# Reshaping a nanobody against HisIE

The target was the histidine biosynthesis bifunctional protein HisIE from Candidatus Curtissbacteria.

Target sequence: MTERRILLSCADLNFTKFRQLSEDIIPANIFDSQTGHHLIQAFMNKDAVDLTLKTKEVYFWSRKEKSLWRKGETSGNKLIVNRIEVDCDRDSINIYVTATGPACHLGTISCFDVSSQG

Starting nanobody, numbered sequentially: QVQLQESGGGTVQPGGSLKLSCSAAPENIFDFELVGWFRQAPGQEREFVAGIIWLIGSTYYADSVKGRFTISRDNAMNAVYLQMNSVKAEDTAVYYCAAKDPYRGRYNAESYDYWGQGTQVTVSS

All structures and binding effects described here were predicted by computer, not measured.

## CDR3 and the target's strands

The mutant combining P102→E, R104→F and R106→F in CDR3 was predicted to bind better than the starting nanobody. P102 had rested against target E73, whereas E102 just brushed target R70. R104 had also lain against target E73, and F104 extended that contact to the target's W69 and R70. Position 106 moved from target W61 to S67. In CDR2, L55 traded its contact with target L51 for a backbone hydrogen bond to K54, while Y60 reached target W61. Framework D63 paired with target K66. Aromatic rings plausibly suited this surface, though no single change could be credited. This mutant became the template, the design on which further changes were made.

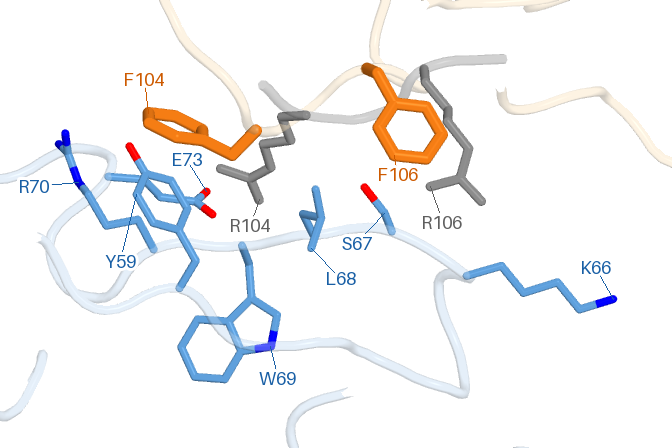
R104→F and R106→F near the target's S67, W69, R70 and E73, with old side chains gray, new ones orange and target residues blue. Throughout, dashed lines are the polar contacts of just the one model drawn; the text counts only contacts that most of the models share.

With Y103→P and Y107→R swapped in, the nanobody ended up a stronger predicted binder. P103 kept the tyrosine's contacts with target L51 and Y59 but gave up T55. R107 let go of target S67, stayed against K66 and hydrogen-bonded to its backbone. Between them, G105 formed a backbone-to-backbone hydrogen bond with target L68, and F106 gained contact with target W61 and a backbone bond to S67, although L55 lost its bond to target K54. Proline restricts the backbone and may have helped align CDR3 with the target strand. Both changes were carried forward.

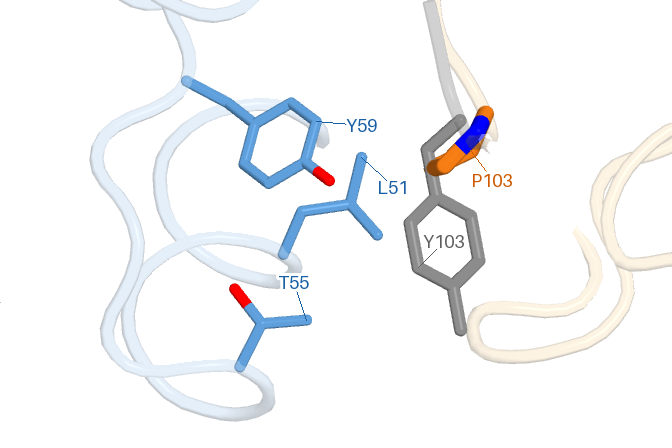
Y103→P beside the target's L51, T55 and Y59.

The L55→V, E102→D and F104→Y mutant showed essentially no change in predicted affinity. V55 stayed against target K54 and added a backbone hydrogen bond. D102 preserved the salt bridge that E102 made with target R70 in the template and hydrogen-bonded to target Y59, but sat near the like-charged E57. Y104 bonded to the backbone of target E73 while losing touch with Y59. Gains and losses may have cancelled, and the template was kept.

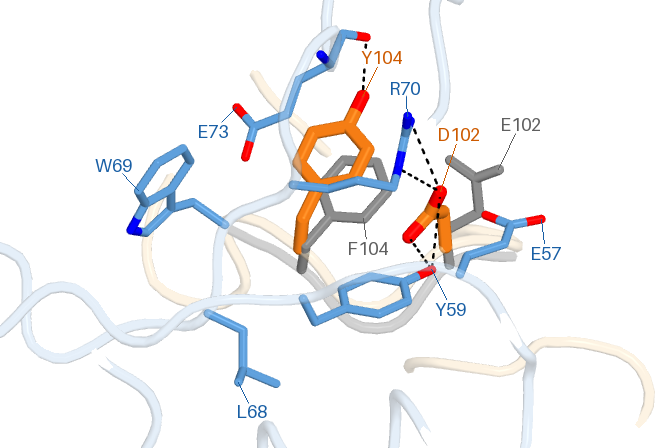
F104→Y and E102→D among the target's E57, Y59, W69, R70 and E73.

## CDR2 and the target's helix

For I56→S, the predicted verdict was far worse. In the template, I56 of CDR2 lay against D47, D50 and L51 on a target helix. With serine there, the nanobody could not be placed reliably on the target. Because this change came alone, it implicated position 56 directly: a small polar side chain probably could not replace isoleucine's nonpolar bulk.

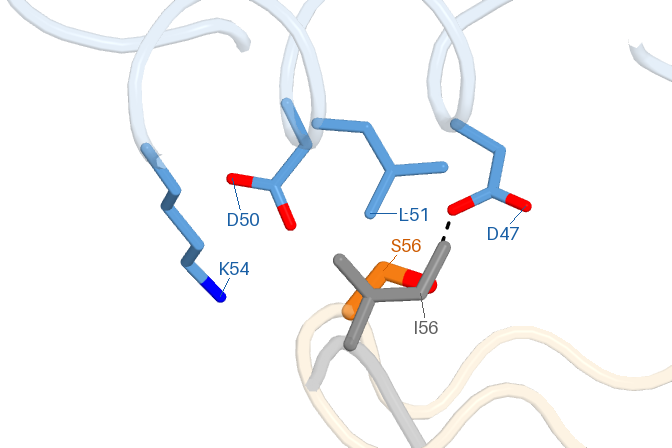
I56→S beside the target's D47, D50, L51 and K54.

Together, I56→E and S58→K seemed to hurt binding badly in the prediction. They removed both the isoleucine and the serine that hydrogen-bonded to target D47, and no dependable binding mode emerged. Glutamate may have been repelled by target D47 and D50, but its effect could not be separated from the lysine's.

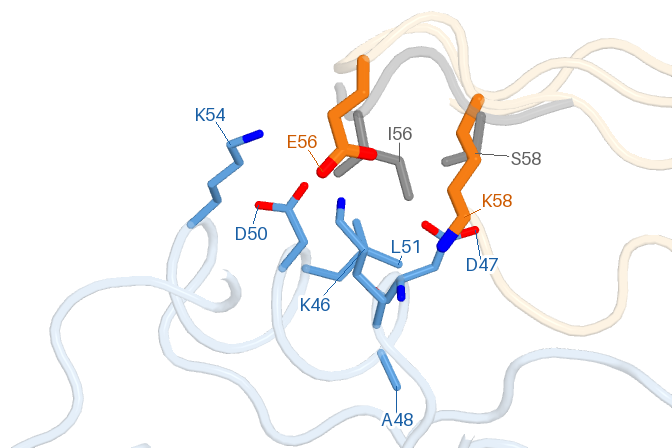
I56→E and S58→K laid onto the template's pose, near the target's D47, D50, L51 and K54.

The mutant carrying I56→L, S58→T and F106→Y was predicted to bind far worse. Each change was chemically conservative, yet the complex no longer had a convincing arrangement. Together they disturbed both CDR2's hold on the helix and the ring lying against target W61, S67 and L68. These sites may be sensitive to exact shape, though the responsible change was unclear.

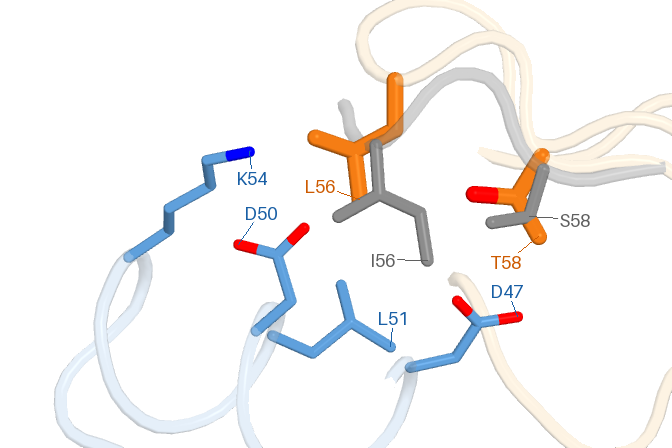
I56→L and S58→T laid onto the template's pose, near the target's D47, D50 and L51.

Swapping in Y60→R and P103→R left a much weaker predicted binder, again without a trustworthy placement. The template's Y60 had hydrogen-bonded to target D47 and leaned on W61, while P103 sat against target L51 and Y59. Long, charged arginines were probably poor substitutes for rings at these largely nonpolar contacts.

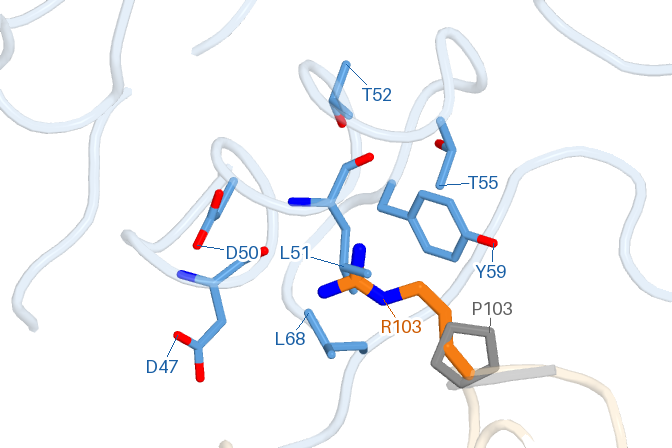
P103→R laid onto the template's pose, near the target's L51, T55 and Y59.

The combination of I56→K, Y60→M and R107→Y brought a large loss in predicted affinity, and its position on the target was uncertain. Lysine might have been expected to suit target D47 and D50, but it replaced isoleucine's packing, and methionine could not supply Y60's hydroxyl. R107's bond to the backbone of target K66 was also at stake. Since Y107 had been present in earlier designs that docked, the CDR2 changes were the likelier cause. None of these CDR2 mutants replaced the template.

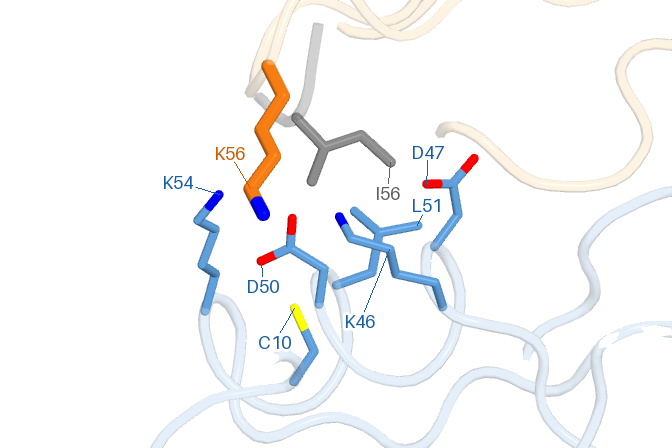
I56→K laid onto the template's pose, near the target's D47, D50, L51 and K54.

## Around CDR3 and the target's loops

In a word, the prediction for G105→R was better. Glycine had offered only its backbone hydrogen bond to target L68. Arginine kept that bond, added another from its backbone to target S67, and formed salt bridges with target E65 and E73, also packing against the latter. A long, positive side chain apparently suited these two acidic loop residues. This mutant became the template.

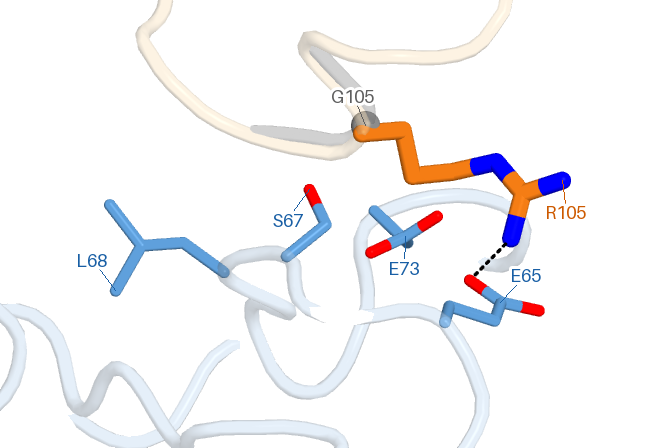
G105→R with the target's E65, S67, L68 and E73.

D113→K seemed not to matter for predicted binding. Neither residue at this CDR3 position made a lasting contact with the target, which suggested that positive charge needed a nearby partner to help. The template kept D113.

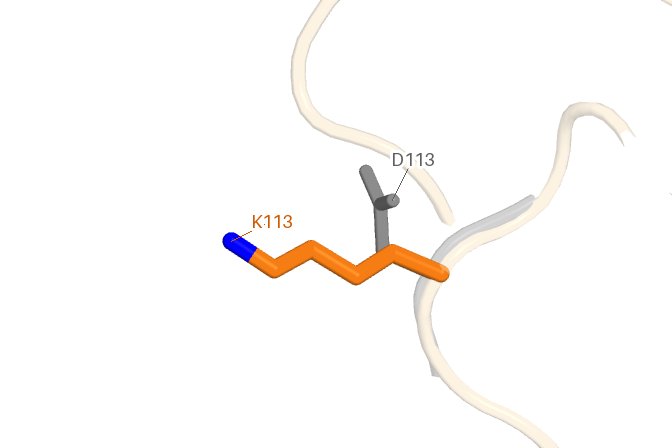
D113→K, with no target residue close enough to be drawn.

The F30→L and N108→R mutant was predicted to bind better. Position 30, in CDR1, had no persistent target contact before or after. N108 had none either, but R108 lay against target E65 and formed a salt bridge with it, while R105 gained contact with target W69. The new charge pair was the likelier explanation, although the two changes were not separated. Both entered the template.

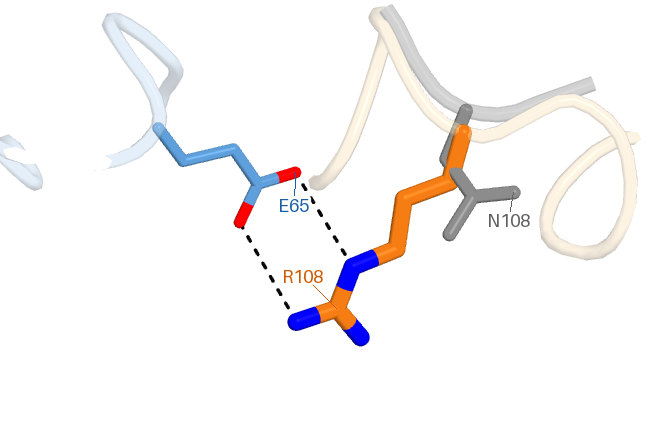
N108→R beside the target's E65.

With R108→Y swapped in, the nanobody became a weaker predicted binder. Tyrosine still touched target E65 but could not form the salt bridge. R105 also lost its contact with target W69, while recovering a backbone bond to S67. This suggested that charge mattered at position 108 beyond simple contact, and R108 stayed.

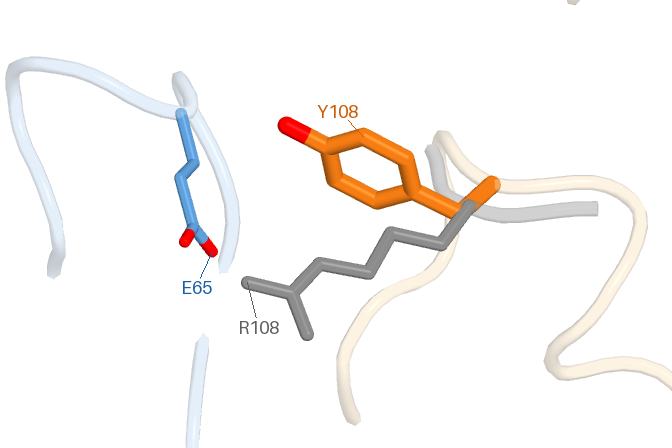
R108→Y beside the target's E65.

## Where CDR2 and CDR3 meet the helix and strands

The P103→D and F104→I mutant showed a steep drop in predicted affinity. D103 abandoned proline's contacts with target L51 and Y59 and sat near the like-charged target E73. I104 touched target Y59 and L68 but no longer covered W69, R70 and E73. The damage spread along CDR3: E102 lost its salt bridge to target R70, and R105 lost both its bridge to target E65 and its backbone bond to L68. The loop had probably shifted out of position.

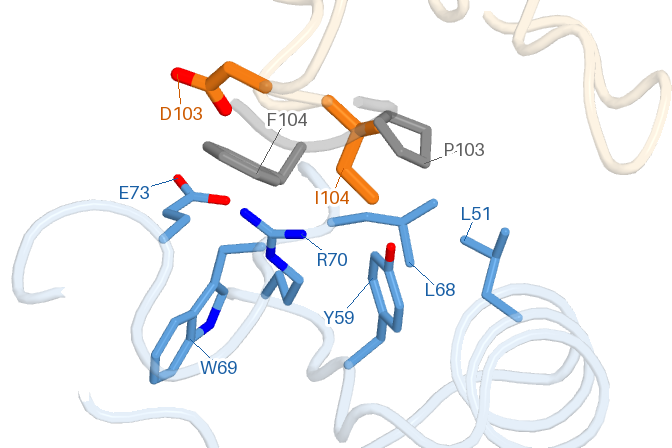
F104→I and P103→D among the target's L51, Y59, L68, W69, R70 and E73.

The predicted verdict on I56→L with F106→R was far worse. No credible complex formed once I56's fit on the helix and F106's contacts with target W61, S67 and L68 were both altered. The starting nanobody had docked with R106, and leucine at 56 had now appeared in two mutants that could not be placed. That cast suspicion on the leucine without isolating it.

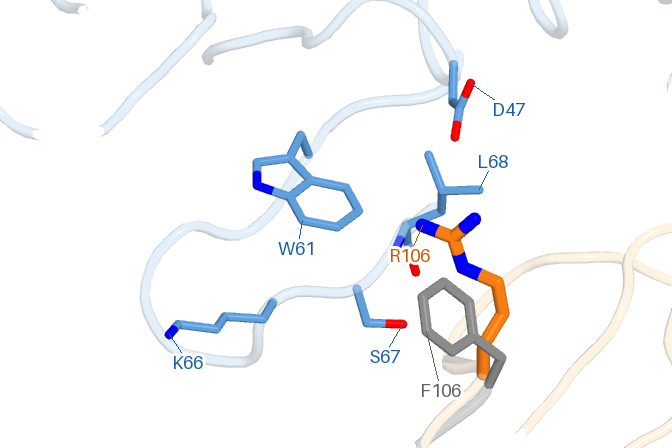
F106→R laid onto the template's pose, near the target's W61, S67 and L68.

Y60→L with E102→D appeared very harmful to predicted binding. L60 only grazed target D47, losing tyrosine's hydrogen bond and its contact with target W61. D102 made no stable contact, where E102 had paired with target R70. F106 lost its backbone bond to target S67 and its contact with L68, although I56 picked up target K54. Because D102 had been tolerated in an earlier mutant, losing Y60 was probably the greater cost.

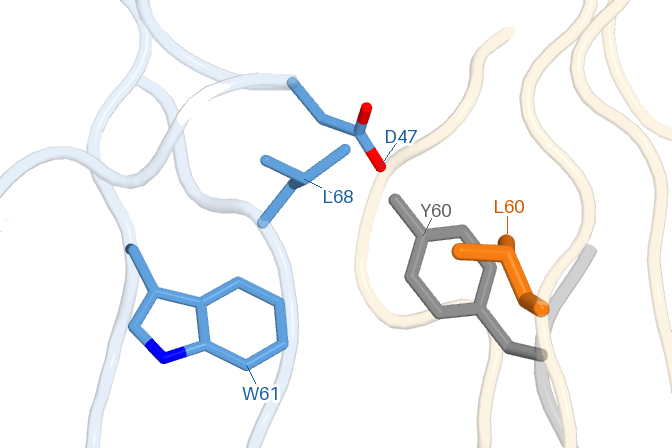
Y60→L near the target's D47, W61 and L68.

The P103→D and F104→Y mutant was predicted to bind far worse. Aspartate again left target L51 and Y59 and ended up near the negative E73. Y104 lay against target L51, Y59 and L68, away from phenylalanine's partners W69, R70 and E73. Tyrosine had held those three contacts when it followed P103, so the aspartate was the more probable cause.

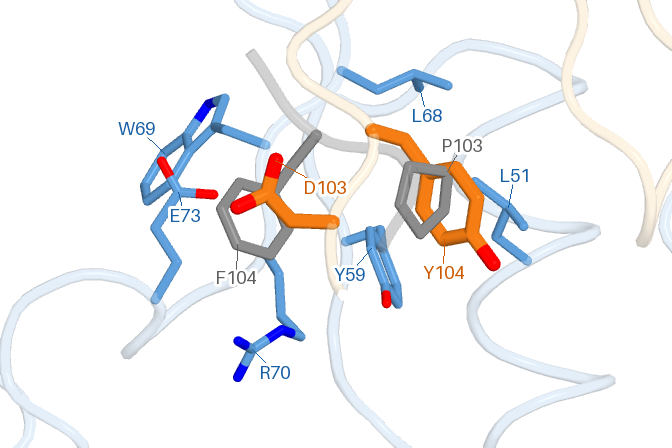
F104→Y and P103→D among the target's L51, Y59, L68, W69, R70 and E73.

Swapping in P103→M and R105→N gave a weaker predicted binder. M103 preserved the contacts with target L51 and Y59. N105 kept the backbone bond to target L68 and hydrogen-bonded to E73, but lost arginine's two salt bridges and its packing on target W69 and E73. E102 also lost its bridge to target R70, while F104 gained contact with target L68. The missing charge pairs could explain the decline, though a looser backbone without proline may have contributed. The template stood.

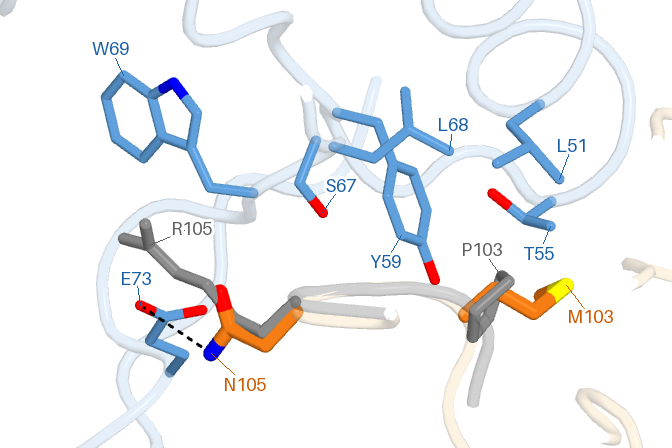
R105→N and P103→M among the target's L51, Y59, L68, W69 and E73.

## The whole interface

The best design carried F30→L, P102→E, Y103→P, R104→F, G105→R, R106→F, Y107→R and N108→R. It was predicted to bind far better than the starting nanobody, with moderate confidence in the modelled interface.

Final sequence: QVQLQESGGGTVQPGGSLKLSCSAAPENILDFELVGWFRQAPGQEREFVAGIIWLIGSTYYADSVKGRFTISRDNAMNAVYLQMNSVKAEDTAVYYCAAKDEPFRFRRAESYDYWGQGTQVTVSS

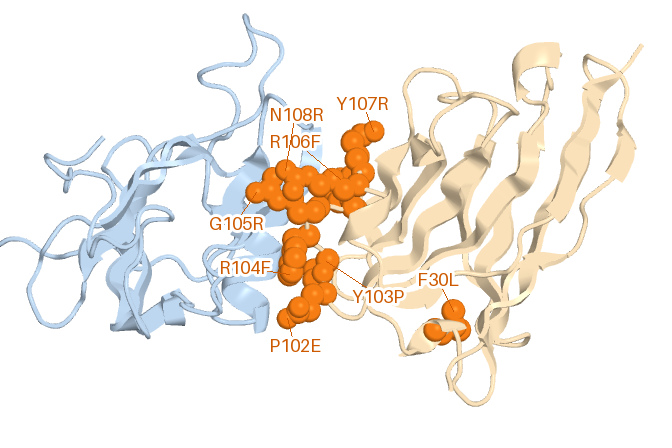
The final complex, with the target pale blue, the nanobody pale orange and side chains that differ from the start as orange spheres.

On the target's helix, the predictions favored the original CDR2 residues: isoleucine at 56 against target D47, D50 and L51, with the hydroxyls of S58 and Y60 bonding to target D47. Y60's ring also met target W61.

In CDR3, they favored an acidic residue at 102 for target R70, proline at 103 against target L51 and Y59, and aromatic rings at 104 and 106. The first ring covered target Y59, W69, R70 and E73, and the second W61, S67 and L68. Arginines completed the interface, with R105 pairing with target E65 and E73, R107 reaching the backbone of target K66, and R108 pairing with target E65. Backbone hydrogen bonds from positions 105 and 106 tied the loop to the target strand.

The predictions argued against replacing I56 or Y60, placing aspartate at 103, or giving up the positive charges at 105 and 108, though several of these lessons came from combined changes. Added positive charge was favored where it could reach the target's acidic loop residues without displacing a nonpolar contact.